# Designing an antibody Fv against ORF45

The target is ORF45: MEYRTKDGDVVDDICYRQYGRSDYALQVYELNPGLAEYGPRLPAGLIIQLPEISKPETPELPKISLFD

The starting Fv, numbered sequentially along each chain: VH: EVQLVESGPALVKPTQTLTLTCSFSGFSLSTSIIDISWIRQPPGKALEWLALIDLSEGSDYITYSSSLKTRLTISKDTSKSQVVLTMTNMDPVDTATYYCARADHLISPFAPPFDLWGRGTLVTVSS VL: QPVLTQPPSASGTPGQRVTISCSGSSSNSGGYPVSWYQQVPGTAPKLLIYGSSNRPSGVPDRFSGSKSATSASLAISGLQSEDEADYYCAALGSGGGSGHVFGGGTKLTVL

Computed backbone of the complex, before any changes:
Amino acid sequence: MEYRTKDGDVVDDICYRQYGRSDYALQVYELNPGLAEYGPRLPAGLIIQLPEISKPETPELPKISLFD
Amino acid sequence: EVQLVESGPALVKPTQTLTLTCSFSGFSLSTSIIDISWIRQPPGKALEWLALIDLSEGSDYITYSSSLKTRLTISKDTSKSQVVLTMTNMDPVDTATYYCARADHLISPFAPPFDLWGRGTLVTVSS
Amino acid sequence: QPVLTQPPSASGTPGQRVTISCSGSSSNSGGYPVSWYQQVPGTAPKLLIYGSSNRPSGVPDRFSGSKSATSASLAISGLQSEDEADYYCAALGSGGGSGHVFGGGTKLTVL
């Protein structure tokens, strides 16, 4: 699906807003070759593709350094 | 034929509101994301981007030049193949040729270039 | 406000190679992909280069573009009299929602 960026967007935050989790960020960069040229904080107005997640995954617990 | 044509008044008085229309034809909005921008050029001076609107059905994406955004409004009517720019409180320094330009996402991902330009329309602001 | 800086003028003789630079006032502005436009006096601009180095169909291969981290360059090899024009670089502006930014333009004279 298509997403038009807002000024200062970070892919992790886009993923949090879209999926409730940030661990799809690498898939976003793989789906959008060349996006990294715009840096980690994206300008407004880019059209990027977001992966379509058709099946909810089991909720992932936050990583806590004491139990990794 | 693929084209953009600007229309509007050649002369406005200071403080008046300028209304410009960009009429587009000869390309499909269903096969690509298309943006229309307005860009102006004072006589003998550099190009200045003013505003952008996404022509996609259902999109309300609009951006304005940060320095001019309080004076600018851009809108579209895709059923009439038109984009309209209004600019309030005109001043003699706003005398310029005004262009509309297309950015076609098929040419380049993310932020496509201005691949098609209208011929421009000169607007003179004078008392 | 982001700024793209170009030399105000450039010149060459027919057959020469000429380059025109485009640099950002900050690393963010100069880091984005750049497009180049040719404007023959009295006409609308025309796209020459996009994505820093890509030529659209119909643009002669003697026009080429390149980019480093903070600057871009347009090169014209085999200079011809019809290349006499104004040349503009453009890129997205960094920060503040500035939209698109044009360089100040370079007037190329063919001697």

All structures and binding outcomes here are computed predictions, and none comes from an experiment.

## Step 1

Q: What does VL Y32F do to the starting design, our first template?

A: By the model, binding becomes far less likely. VL Y32, in CDR-L1, rests against target Y38 and P43, whereas the variant cannot be placed reliably. Only a hydroxyl is removed, which suggests that this polar group matters.

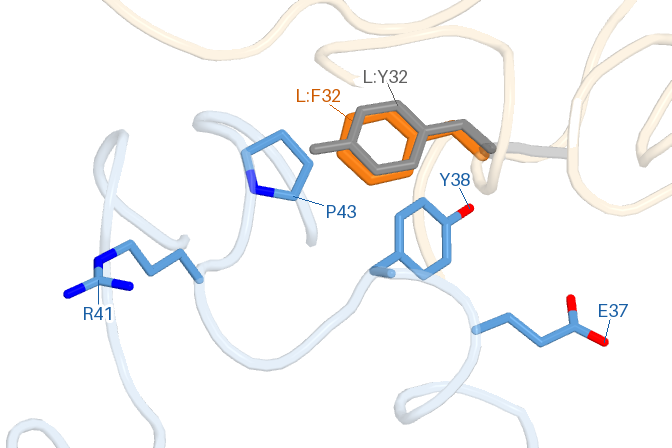
VL Y32F, with the old side chain gray, the new one orange, and target E37, Y38, R41 and P43 blue. These views use one predicted model apiece and draw its polar contacts as dashes; only those that persist from model to model count as bonds in the text.

## Step 2

Q: How does the neighboring substitution VL P33L fare?

A: The variant is far less likely to bind, by the model. The proline lies against target E37 and Y38; with leucine, no dependable complex emerges. Proline's compact, rigid ring may shape CDR-L1 for this surface.

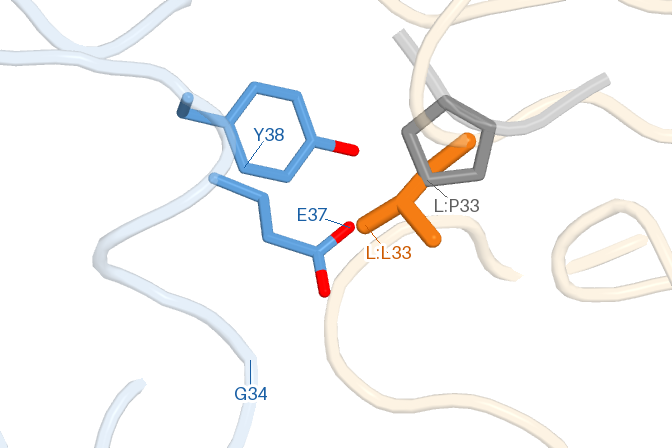
VL P33L beside target G34, E37 and Y38.

## Step 3

Q: What follows from VH D54S, in CDR-H2?

A: The model rates binding less likely. The aspartate forms a salt bridge with target R4, which neutral serine cannot do, and the variant's placement is uncertain. The lost charge is a plausible cause.

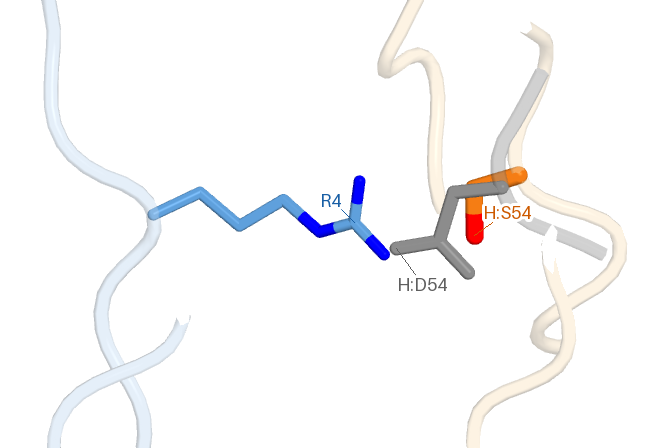
VH D54S beside target R4.

## Step 4

Q: What happens with VH F110K + VL G31F?

A: Predicted binding is far less likely, and no reliable arrangement is found. VH F110, in CDR-H3, covers target N32 through L35, Y38, L46 and I48, while VL G31 grazes target E37. Either a charge on this largely nonpolar patch or added bulk in CDR-L1 could be responsible.

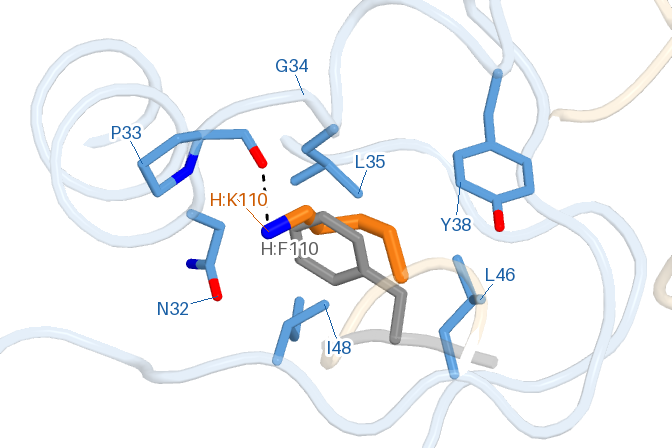
VH F110K with target N32, P33, G34, L35, Y38, L46 and I48.

## Step 5

Q: How does VH A103I, in CDR-H3, fare?

A: The variant is more likely to bind, by the model, and becomes the template. Neither side chain keeps steady contact with the target. Elsewhere, VL Y32 gains a hydrogen bond to the backbone of target R41, while VH Y61 loses its packing against target G45, and VH F110 against target G34 and Y38. The larger side chain may act indirectly by adjusting the loops.

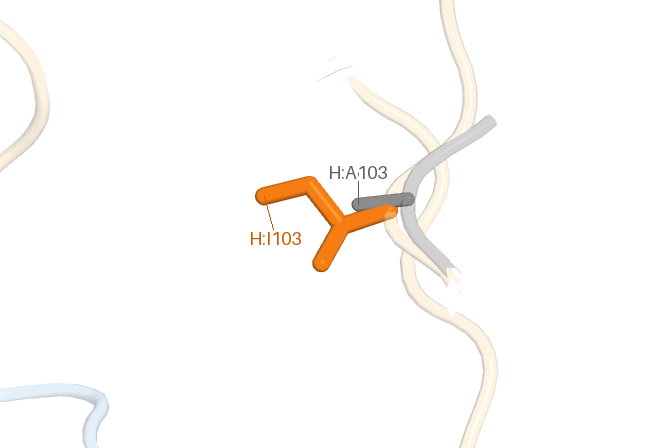
VH A103I, with no target residue near enough to draw.

## Step 6

Q: What does VH F110S + VL G96S do?

A: Binding becomes more likely, by the model, and both substitutions join the template. VH F110 lies against target N32, P33, L35 and I48. Serine instead touches target G34 and L35 and hydrogen-bonds to the backbone of target P33, while its own backbone keeps a bond to target Y38. A small polar residue may suit this exposed backbone. VL position 96 has no steady contact before or after, but its contribution cannot be separated.

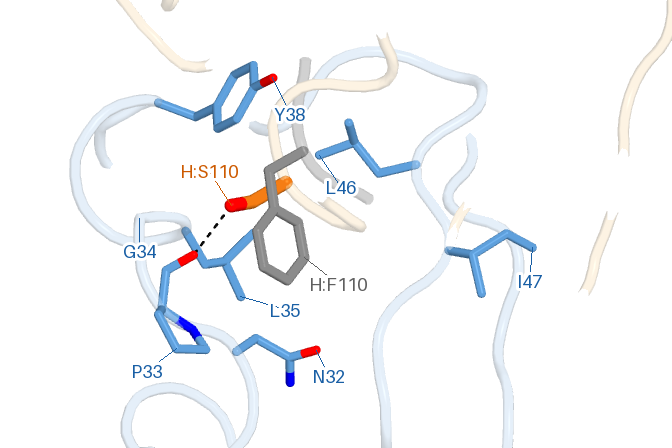
VH F110S with target N32, P33, G34, L35, Y38, L46 and I47.

## Step 7

Q: What is the effect of VH Y61D + VL N28G?

A: The model makes this pair far less likely to bind. VH Y61, in CDR-H2, leans on target R4 and hydrogen-bonds to the backbone of target G45; aspartate keeps only the R4 contact. VL Y32 also loses its bond to target R41, although VH P109 gains packing and a backbone bond with target I47. VL position 28 has no steady contact, so losing the tyrosine is the likelier, though unproven, cause.

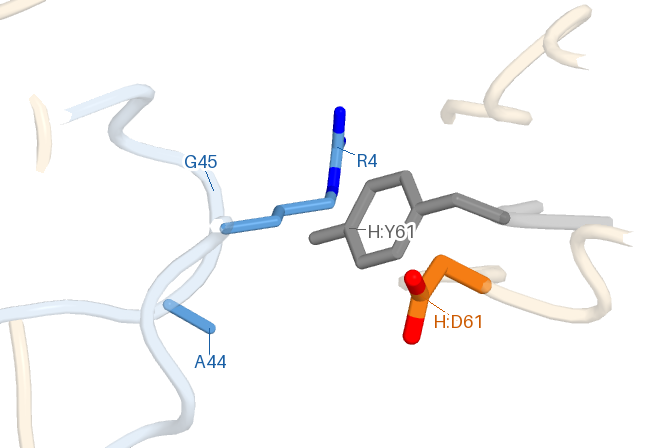
VH Y61D near target R4, A44 and G45.

## Step 8

Q: How does VL Y32N + VL G95H compare with the template?

A: It is less likely to bind, by the model. Asparagine still touches target Y38 but loses the contact with target P43 and the bond to target R41, perhaps because it is too short. In CDR-L3, the backbone of G95 hydrogen-bonds to target D7, which histidine merely brushes. Either loss could matter.

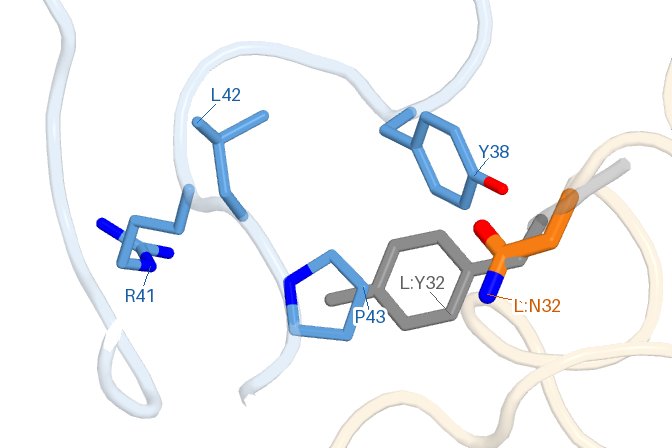
VL Y32N near target Y38, R41, L42 and P43.

## Step 9

Q: And VL Y32W + VL S94K?

A: Binding is about as likely as before, by the model, so the template stays. Tryptophan still covers target Y38 and P43, and bonds to the backbone of target Y38 instead of R41. VL position 94 loses a faint contact with target D7, whose hydrogen bond passes from VL G95 to VL S96, and VL K67 gains a salt bridge with target E37. Another ring with a hydrogen-bond donor seems tolerated, though these shifts may mask a cost.

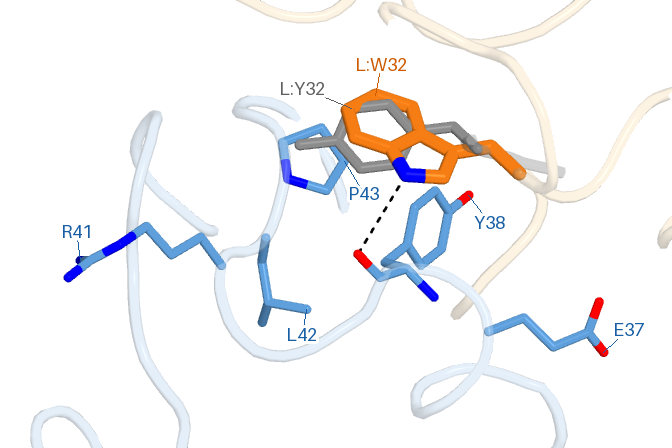
VL Y32W near target E37, Y38, R41, L42 and P43.

## Step 10

Q: What does VL P56L, in CDR-L2, do?

A: The modelled likelihood of binding is essentially unchanged, and the template is kept. Neither proline nor leucine holds any lasting contact with the target.

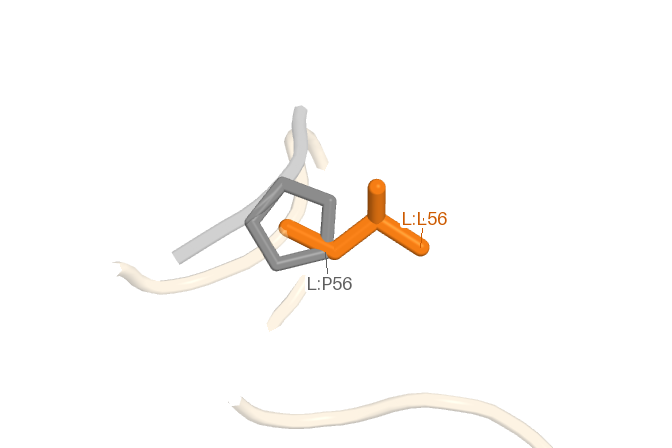
VL P56L, with no target residue close enough to show.

## Step 11

Q: What follows from VH Y61V + VH A111G?

A: By the model, the variant is far less likely to bind. Valine touches target R4 but lacks the bond to target G45, and VL Y32 again loses its bond to target R41. VH position 111 only skims target Y38 either way. Valine may be too small to replace the ring, though glycine could also loosen CDR-H3.

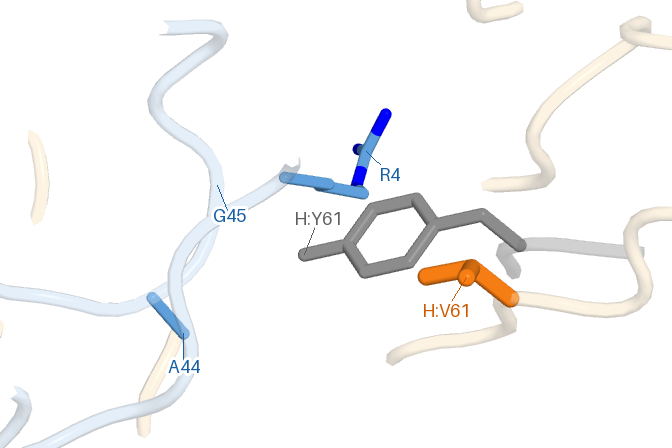
VH Y61V near target R4, A44 and G45.

## Step 12

Q: What happens with VH D35F + VH D54T?

A: The predicted chance of binding falls steeply, and the complex cannot be modelled with confidence. VH D35, in CDR-H1, and VH D54 both form salt bridges with target R4. Neutral replacements probably leave that arginine without a countercharge.

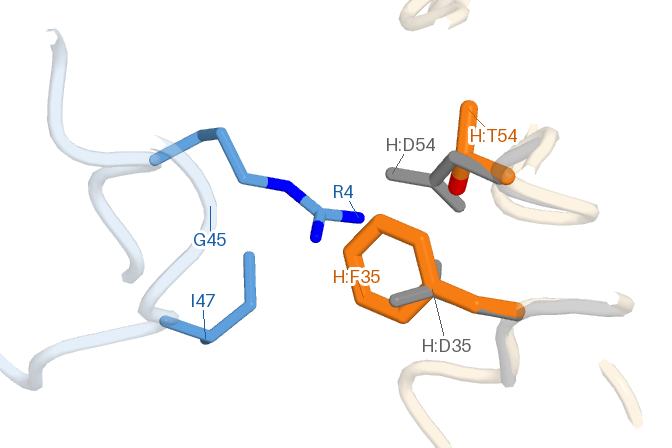
VH D35F + VH D54T laid onto the template's pose, with target R4, G45 and I47.

## Step 13

Q: How does VH D35Q fare alone?

A: The model finds it far less likely to bind and gives no trustworthy placement. Glutamine can hydrogen-bond but is longer and uncharged, so the salt bridge with target R4 appears to need more than a polar stand-in.

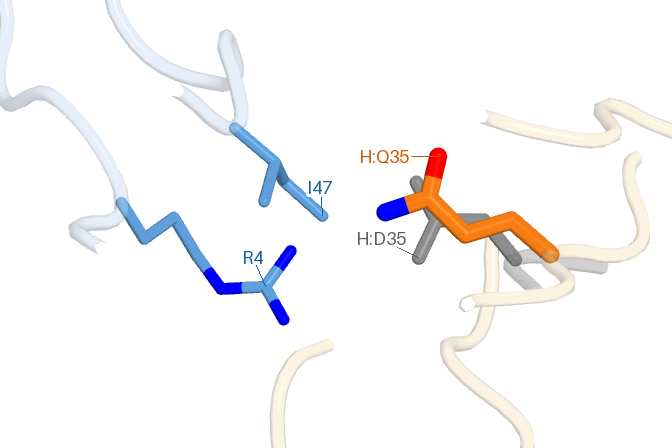
VH D35Q beside target R4 and I47.

## Step 14

Q: What is the effect of VL P33E + VL S98K?

A: Binding is far less likely, by the model, with no convincing complex. Glutamate removes the proline ring and may be repelled by target E37. VL S98 hardly reaches target D7, so step 2 points to the proline, although the lysine may contribute.

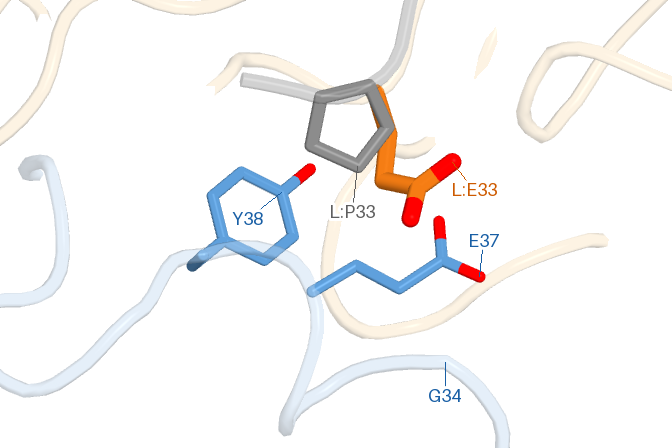
VL P33E laid onto the template's pose, with target G34, E37 and Y38.

## Step 15

Q: What happens with VH P113G + VL P56L?

A: The model rates this variant more likely to bind, and it becomes the template. Neither position steadily touches the target, and VH S110 loses its bond to target P33, so the contacts do not explain the gain. Since VL P56L alone changes little, the CDR-H3 glycine probably matters, by itself or together with the leucine.

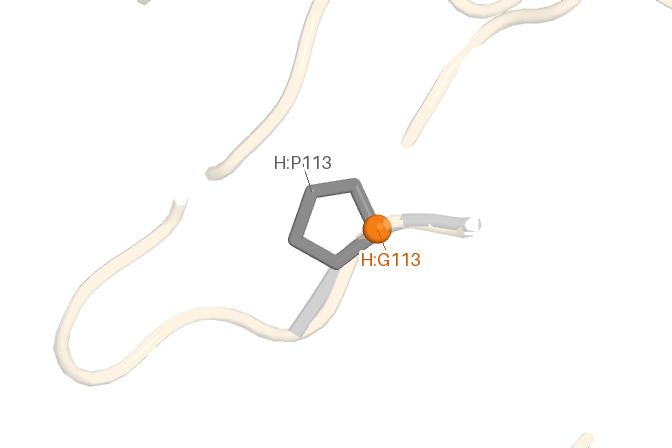
VH P113G, with no target residue near enough to draw.

## Step 16

Q: What does VH Y61Q do?

A: It leaves the design less likely to bind, by the model. Both tyrosine and glutamine lie against target R4, and VH D54 gains packing there. In this template the tyrosine has no bond to target G45, which suggests that the ring itself is useful, as aromatic rings often are beside arginine.

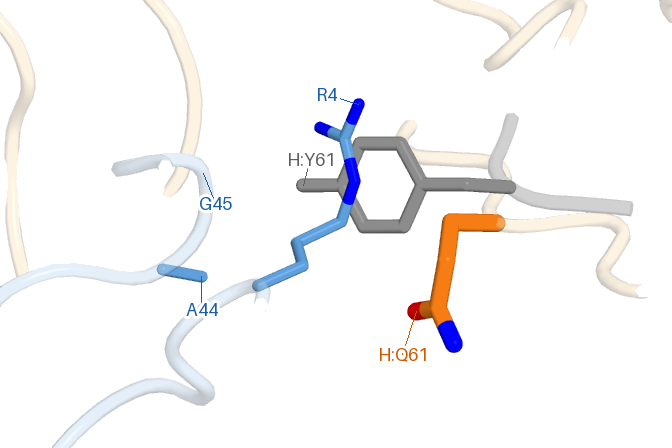
VH Y61Q near target R4, A44 and G45.

## Step 17

Q: How does VH I33L + VH Y61I fare?

A: Predicted binding becomes far less likely. Leucine keeps the CDR-H1 contacts with target E2 and I47, and VH I61 still touches target R4, but VH D54 loses its salt bridge with that arginine. The tyrosine may help position R4, though neither substitution is tested alone.

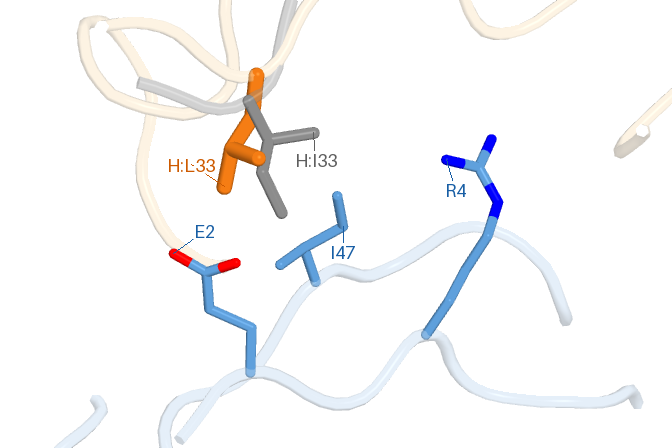
VH I33L near target E2, R4 and I47.

## What ORF45 wants from a binder

The best design is the template from step 15, carrying VH A103I + VH F110S + VH P113G + VL P56L + VL G96S. By the model, it is far more likely to bind than the starting Fv, and its interface is predicted with confidence.

Its sequence is: VH: EVQLVESGPALVKPTQTLTLTCSFSGFSLSTSIIDISWIRQPPGKALEWLALIDLSEGSDYITYSSSLKTRLTISKDTSKSQVVLTMTNMDPVDTATYYCARIDHLISPSAPGFDLWGRGTLVTVSS VL: QPVLTQPPSASGTPGQRVTISCSGSSSNSGGYPVSWYQQVPGTAPKLLIYGSSNRLSGVPDRFSGSKSATSASLAISGLQSEDEADYYCAALGSGSGSGHVFGGGTKLTVL

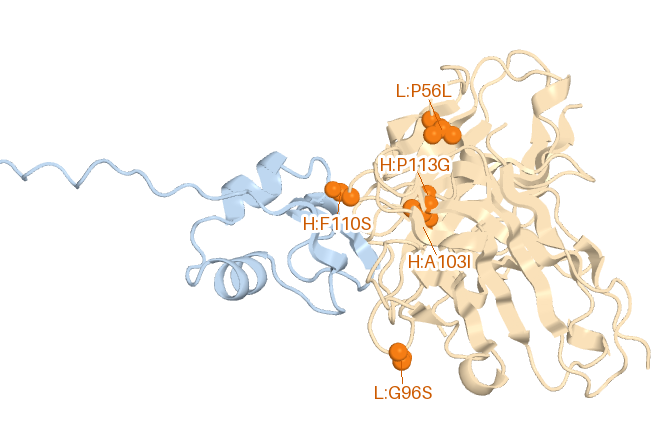
The final complex, with the target pale blue, the binder pale orange, and side chains that differ from the start as orange spheres.

Around target R4, the predictions favor aspartates at VH 35 and 54 and tyrosine at VH 61. Around target E37, Y38 and P43, they favor proline at VL 33 and a ring with a hydrogen-bond donor at VL 32: tyrosine, or possibly tryptophan.

Supporting contacts come from VH I33 and H105 against target I47, VH P112 and VL L92 against target L46, and the VL G95 backbone bonded to target D7. VH 110 bonds to target Y38 through its backbone and appears not to need a large side chain.

The predictions disfavor neutralizing either aspartate or replacing VH Y61 with a smaller nonaromatic residue. They also disfavor phenylalanine at VL 32 and losing VL P33. Every predicted gain includes a CDR-H3 substitution, sometimes at a position with no steady target contact, making that loop the most promising place to vary.